Biochemist: Which surface does this minibinder cover? The target is a CBS domain protein from Pseudomonadota.

Target sequence: MTIEKAMSTKVVTIEAGDTLLHATRTMKDNKIKHLPVVDRAGSLVGIVTDRDLKRASASDATTLEVHELLYLLDKVTIDTIMRKNVVTIDKGTALKQAAQMMVEKGIGCLPVMDGKQLAGIVTRTDVLRYFAGLDG

Starting binder: DEEEKERLKDAVEFIVWFFKNMMEEAKEDDDGDEDDYEFKEDVYYASKLIRKLLKNPDFKGDISEEEFKVILEKLEKYLQ

Here is the predicted structure of the unmutated complex.
């Protein structure tokens, strides 16, 4: 099975200038934990996870009131917290290789590329589903 | 069957990694409650995978049958 067959083609992205608050709401609204980050030209420039968002907000969370927390989350931009060394994989690659890369790199999400274009995303859930659906 | 054995080896390696990763996440995320829709789906498919592995007599990973049963029991608690 290739990644193209297993991946999510409805790729939800955010821009590097978007706020932490926007990213948090986007993850909740779409029930996802990973967001590819694109620049204004649509090029992949980073990735952010729900854990990245939690770490970025937790440093100030001890005594903040709700309004103060929302204000802070609306001031932090994704480009300041995102992971810039994005590990990607080509859409024609076997899903098995994506699984090996997840294990080797310790990551749960891989943006899937069609050349320079972001074509999808494959996650540990997709890999688990694949292995769980093995014959028998 | 050689192809199936290779896929089984890959599946065992991946599920071991997943379980280690899941235990780390559970410690950091307090409860892993309603905000973890992907986590519950992961647990569902991981449980299904382990049940398939337990039916296959050709385990060759680092995890024994008994250890897989313990992992499965823990995972199924999260599916409630």
């Amino acid at each position: 099975m290739t990644i193209e067959k297993a991946m999510s083609t409805k790729v939800v992205t955010i821009e590097a200038g978007d706020t932490l608050l926007h990213a948090t709401r986007t993850m909740k609204d779409n029930k996802i934990k990973h967001l590819p980050v694109v620049d204004r030209a649509g090029s992949l420039v980073g990735i952010v996870t729900d854990r990245d968002l939690k770490r970025a907000s937790a440093s100030d969370a001890t005594t903040l009131e709700v309004h103060e927390l929302l204000y802070l989350l609306d001031k932090v931009t994704i480009d300041t917290i995102m992971r810039k060394n994005v590990v990607t994989i080509d859409k024609g690659t076997a899903l098995k290789q994506a699984a090996q890369m997840m294990v080797e790199k310790g990551i749960g999400c891989l943006p899937v590329m069609d050349g320079k274009q972001l074509a999808g995303i494959v996650t540990r859930t997709d890999v688990l589903r694949y292995f769980a659906g093995l014959d028998g | 069957d050689e192809e199936e054995k290779e896929r089984l080896k890959d599946a065992v390696e991946f599920i071991v990694w997943f379980f280690k990763n899941m235990m780390e996440e559970a410690k950091e995320d307090d409860d892993g409650d309603e905000d973890d829709y992907e986590f519950k789906e992961d647990v569902y498919y991981a449980s299904k995978l382990i049940r398939k592995l337990l039916k296959n007599p050709d385990f060759k990973g680092d995890i024994s049958e008994e250890e897989f049963k313990v992992i499965l029991e823990k995972l199924e608690k999260y599916l409630q």

Structural biologist: Two binder helices lie across a mostly helical face. Its hydrophobic middle includes the target's Ala99, Met102, Val103, Leu128 and Phe131, bordered by the positively charged Lys96, Arg124 and Arg129. Every structure and binding outcome here comes from computation, not measurement.

Biochemist: What does K52M do, in the binder's second helix?

Structural biologist: It is predicted to be harmless. Lys52 hydrogen-bonds to the target's backbone at Ala132 and Leu134, whereas methionine rests against Leu134 and Asp135. Packing may offset the lost bonds. The start remains the running best.

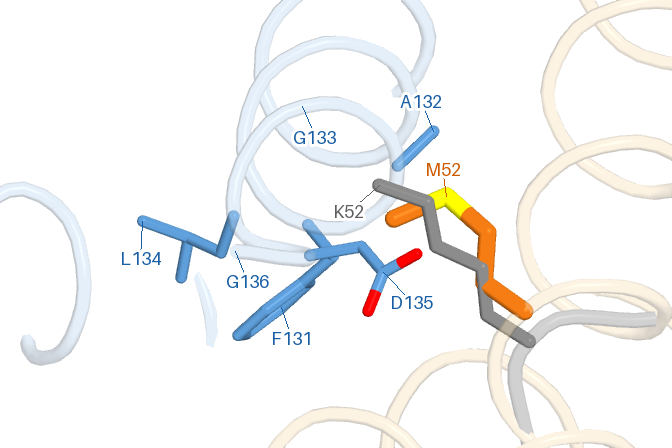
K52M beside target Ala132, Leu134 and Asp135, with the old side chain gray, the new one orange and target residues blue. These views use one predicted model apiece and draw its polar contacts as dashes; the text goes by what most predictions agree on, which may be fewer bonds.

Biochemist: And R7M, W17L, E24K and K52F together?

Structural biologist: That variant is predicted to be very harmful and is dropped. Beforehand, binder Arg7 touches target Leu134, Trp17 covers Met102, Val103, Ile107 and Arg124, Lys52 bonds to the backbone, and Glu24 has no lasting partner. Afterwards the binder cannot be placed reliably, and no single change can be blamed.

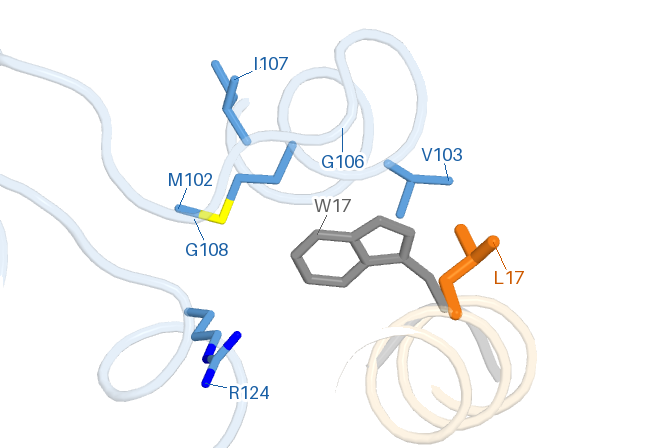
W17L near target Met102, Val103 and Ile107, with the variant superimposed on the earlier pose.

Biochemist: What about N21Q, in the first helix?

Structural biologist: This change is predicted to be helpful, making a new running best. Asn21 hydrogen-bonds to target Arg124, while the longer glutamine only grazes Gly106 and Arg124, and binder Arg7 leaves Leu134. These contacts don't explain the gain.

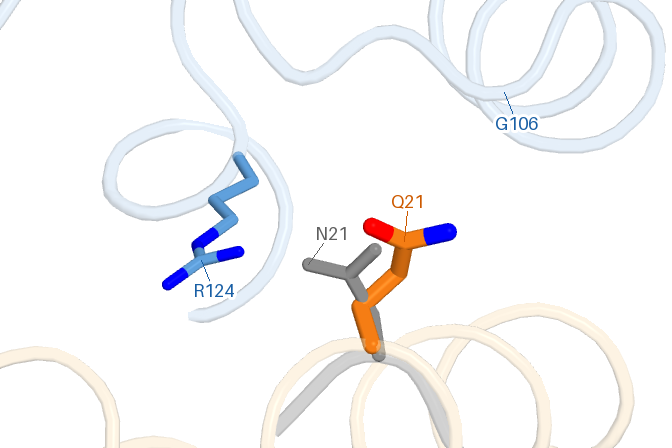
N21Q with target Gly106 and Arg124.

Biochemist: How does W17M fare?

Structural biologist: It is predicted to be strongly harmful, so tryptophan stays. Its broad ring spans the target's Met102, Val103, Gly106, Ile107 and Arg124, but methionine reaches only Val103. A slender chain probably cannot replace that coverage in this arrangement.

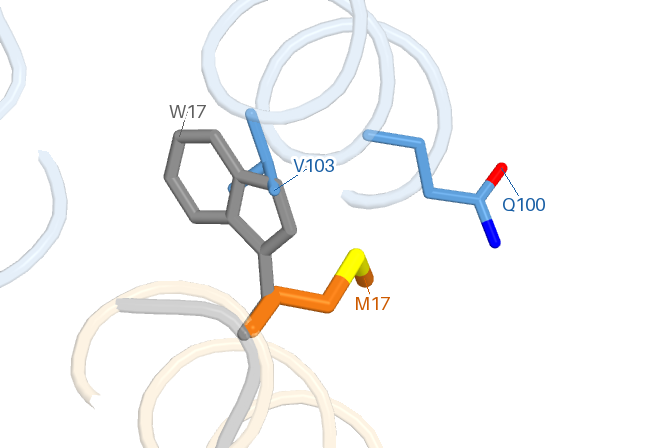
W17M near target Gln100 and Val103, with the old binder superimposed on the new pose.

Biochemist: And F14V, a turn earlier in that helix?

Structural biologist: Valine is predicted to be helpful and joins the running best. Phe14 contacts the target's Ala99, Met102, Val103, Arg124, Val127, Leu128 and Phe131, of which valine keeps Ala99 and Phe131. However, binder Phe18 now covers much of that patch, Trp17 moves toward target Lys96 and Gln100, and Glu13 gains a salt bridge to Lys96. The smaller side chain seems to let the helix settle differently.

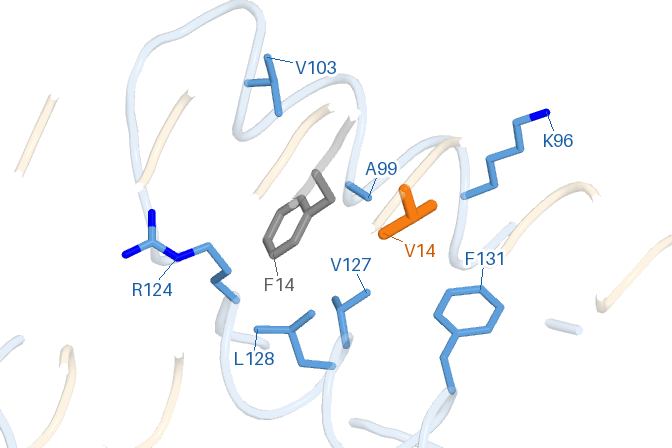
F14V among target Ala99, Val103, Leu128 and Phe131.

Biochemist: What happens with E28Q, D30Y, Y45E and L49M?

Structural biologist: Together they are predicted to be very harmful, and none is kept. Binder position 28 loses a faint touch on target Arg51, position 30 makes no stable contact either way, and Met49 keeps leucine's partners, Phe131 and Ala132. Glu45 forms a salt bridge with Arg129 but loses tyrosine's contact with Thr125. Removing the ring beside hydrophobic Leu128 may be the cost, though that change isn't isolated.

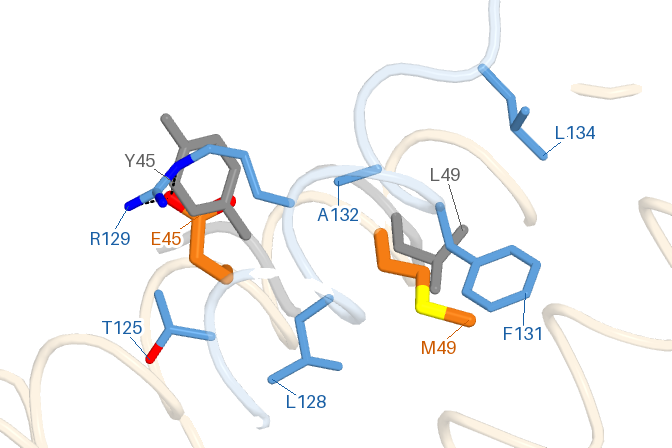
Y45E and L49M against target Thr125, Leu128, Arg129, Phe131 and Ala132.

Biochemist: What does E25M do?

Structural biologist: Here it is predicted to be severely harmful, and glutamate stays. Glu25 forms a salt bridge with target Arg124, which methionine merely brushes. Binder Met22 also loses Arg124, and Tyr37 loses target Lys31. In this design, little seems to make up for the missing charge pair.

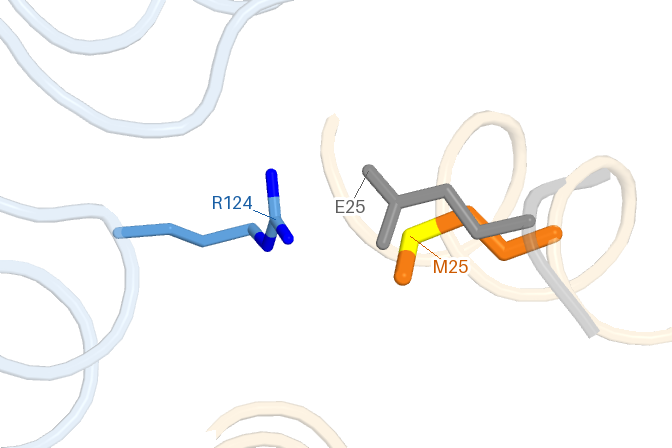
E25M beside target Arg124.

Biochemist: How about D10A, F18R, E25I and E38S?

Structural biologist: The combination is predicted to be highly harmful and is discarded. It removes the salt bridges from binder Asp10 to target Lys96 and from Glu25 to Arg124, and replaces Glu38, which lies against Lys33. It also puts a positive charge where Phe18 fills the hydrophobic patch next to Arg124. Any of these could matter, and no dependable placement emerges to distinguish them.

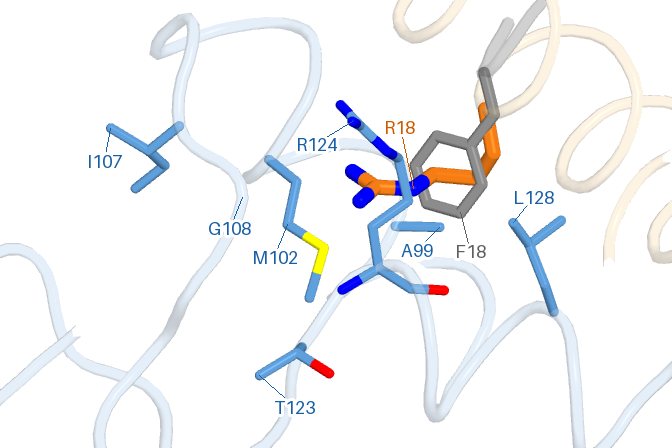
F18R near target Met102, Arg124 and Leu128, with the variant superimposed on the earlier pose.

Biochemist: And W17L alone?

Structural biologist: It is predicted to be harmless, leaving the running best unchanged. Leucine keeps tryptophan's contacts with target Ala99 and Gln100 but loses Lys96, while binder Val14 slips off Ala99. Since F14V, position 17 sits away from Met102 and Ile107, which may make a large ring dispensable.

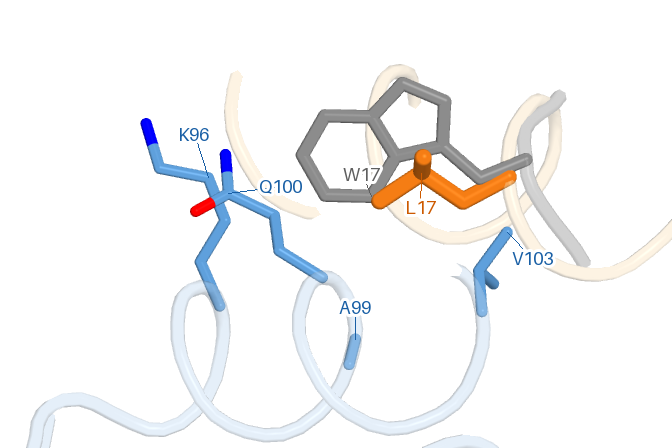
W17L with target Lys96, Ala99 and Gln100.

Biochemist: What about E4R, W17L, E34M and Y37D together?

Structural biologist: This set is predicted to be helpful, and the whole of it enters the running best. Binder Arg4 reaches target Gly136, where glutamate had no steady partner. Leu17 lies against Ala99 and Gln100, and position 34 still has no lasting contact. Asp37 only skims Lys33, giving up tyrosine's packing and its hydrogen bond to the Ile32 backbone. Elsewhere, binder Arg7 meets target Met1 and Glu41 pairs with Arg129, although Asp33 loses its bridge to Lys54 and Glu38 nears the like-charged Asp50. W17L alone makes no difference, so the other changes presumably contribute, but none can be singled out.

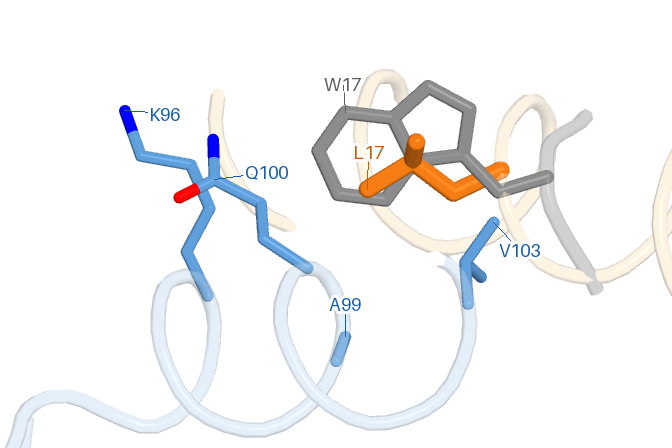
W17L beside target Lys96, Ala99, Gln100 and Val103.

Biochemist: How does K52M fare in this background?

Structural biologist: Again it is predicted to be harmless, and lysine stays. The hydrogen bond to the target's Leu134 backbone disappears, and methionine makes only glancing contact with Phe131. With so little replacing it, that bond probably contributes little.

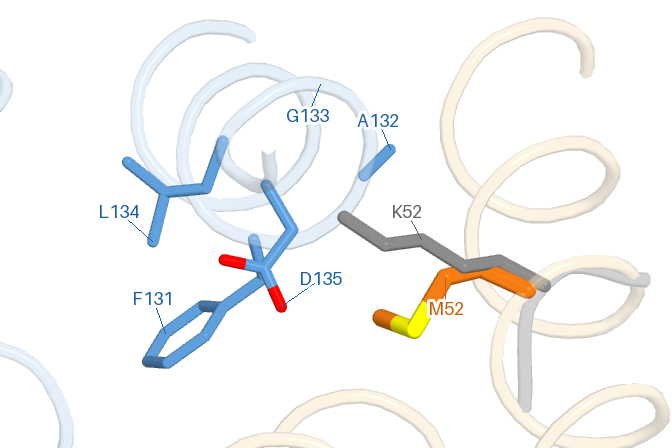
K52M near target Phe131 and Leu134.

Biochemist: And E25M in this background?

Structural biologist: This time it is predicted to be harmless, though it isn't adopted. The salt bridge and binder Met22's contact with target Arg124 are lost as before, but Met25 now lies properly against that arginine. Such packing may compensate, so the bridge's value appears to depend on the surrounding design.

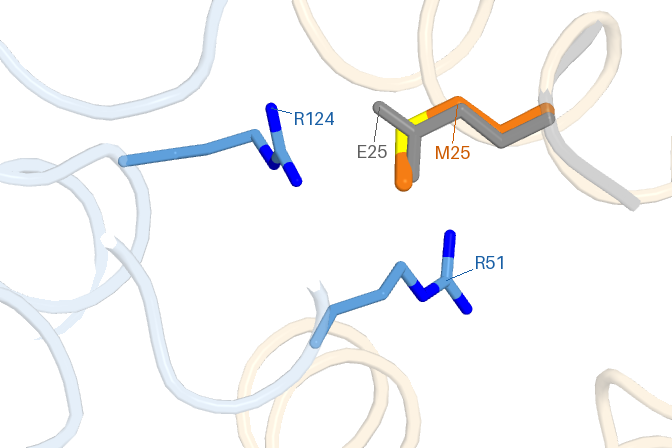
E25M with target Arg51 and Arg124.

Biochemist: What does K55R do?

Structural biologist: This swap in the second helix is predicted to be harmless and isn't kept. It preserves the charge, and neither side chain steadily touches the target.

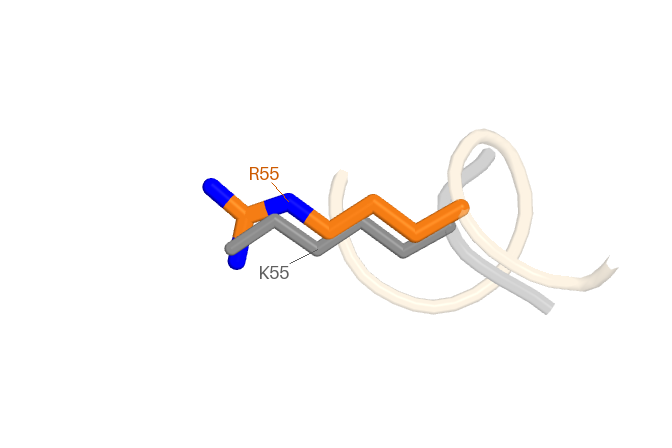
K55R, with no target residue close enough to draw.

Biochemist: And E13F?

Structural biologist: Phenylalanine is predicted to be harmless, so the running best stands. Binder Glu13's salt bridge with target Lys96 gives way to a ring resting on Lys96 and Gln100. Their side chains contain hydrocarbon stretches, which may make this an even trade.

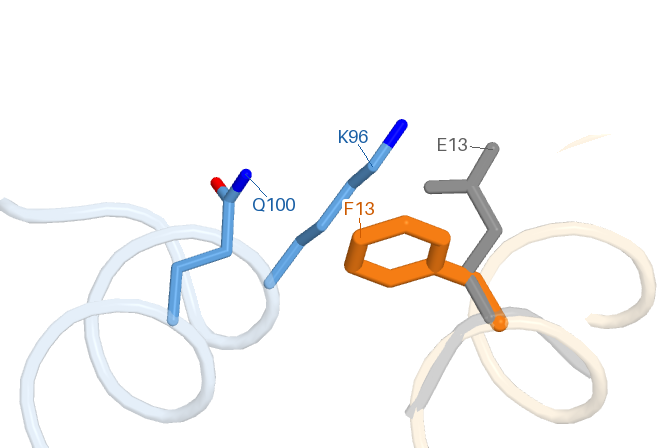
E13F against target Lys96 and Gln100.

Biochemist: What about D31A?

Structural biologist: The change is predicted to be harmless and is left out. It lies in the binder loop connecting the two helices, where neither aspartate nor alanine holds a target contact.

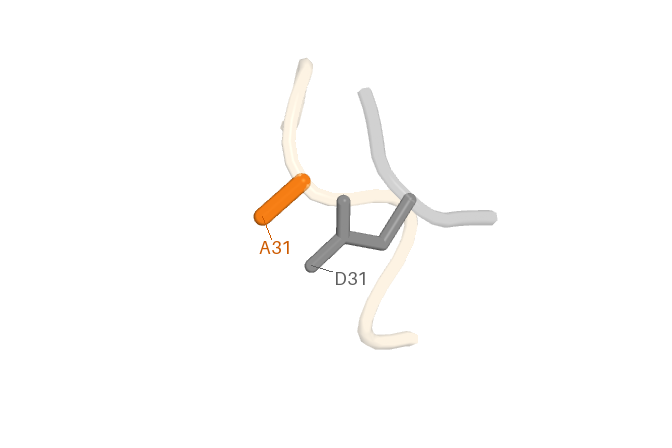
D31A, with no target residue near enough to show.

Biochemist: How does E41A fare?

Structural biologist: Alanine is predicted to be harmless, without displacing the running best. Binder Glu41 leans on target Thr125 and forms a salt bridge with Arg129, while alanine scarcely reaches Thr125. Water may compete well enough with that charge pair to make it worth little.

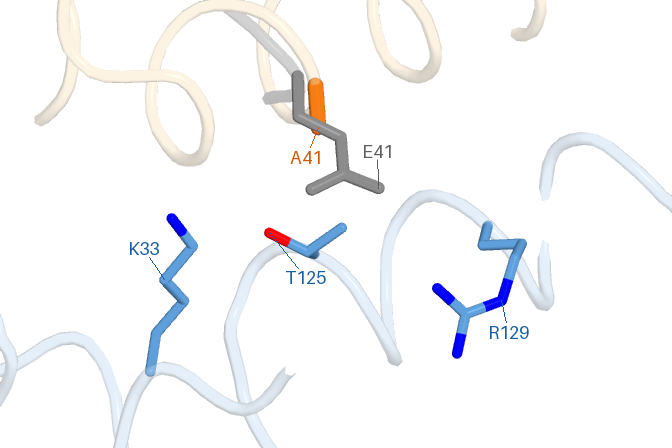
E41A near target Lys33, Thr125 and Arg129.

Biochemist: And V14L, L17R, Y45F and K52F?

Structural biologist: That variant is predicted to be very harmful and is set aside. Binder Leu14 keeps valine's partners, target Ala99 and Phe131, and Phe45 adds Ala132 to tyrosine's contacts. Arg17 leaves Ala99 and Gln100 for Val103, and Phe52 swaps the Leu134 backbone bond for contact with Asp135. Binder Asp36 also approaches the like-charged target Asp50. A charge on hydrophobic Val103 is a plausible problem, but the changes can't be separated.

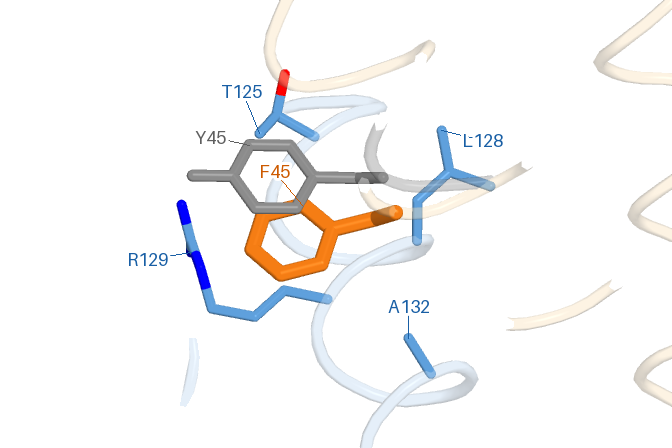
Y45F against target Thr125, Leu128, Arg129 and Ala132.

Biochemist: Which design is best overall?

Structural biologist: The one carrying E4R, F14V, W17L, N21Q, E34M and Y37D. It is predicted to bind far better than the start, with a confidently modelled interface.

Final binder: DEERKERLKDAVEVIVLFFKQMMEEAKEDDDGDMDDDEFKEDVYYASKLIRKLLKNPDFKGDISEEEFKVILEKLEKYLQ

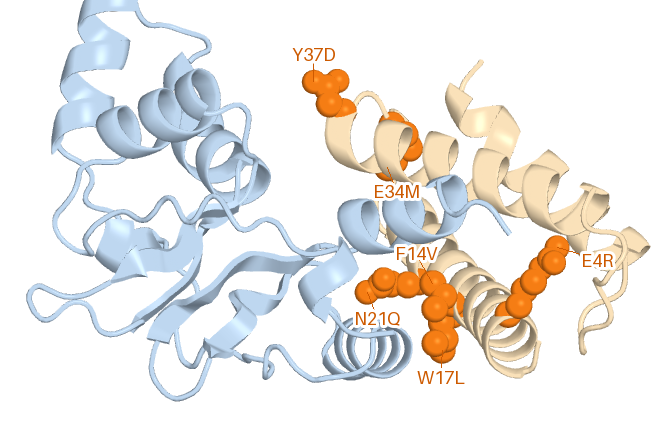
The final complex, with the target pale blue, the binder pale orange and side chains that differ from the start as orange spheres.

Biochemist: So what does this target want from a binder?

Structural biologist: The predictions favor a well-fitted hydrophobic center. Binder Phe18 covers the target's Met102, Val103, Val127 and Leu128, flanked by a small valine at 14 and leucine or tryptophan at 17. Tyr45 and Leu49 extend the cover across Leu128, Phe131 and Ala132. Glutamine is favored at binder position 21, and in the final model it hydrogen-bonds to Arg124 and the backbone of Met102 and Ile107.

Around that center, acidic side chains meet the basic rim: binder Asp10 pairs with target Lys96, and Glu25 and Asp42 with Arg124. Phe18, Tyr45, Leu49, Asp10 and Asp42 are never changed alone, so their importance is inferred from their contacts. Binder positions 13, 31, 41, 52 and 55 tolerate the single changes tried.

The predictions argue against shrinking Trp17 to methionine while Phe14 is present, and against removing Glu25 unless something else packs against the target's Arg124. More tentatively, since the evidence comes from combined changes, they favor keeping charges out of binder positions 17, 18 and 45.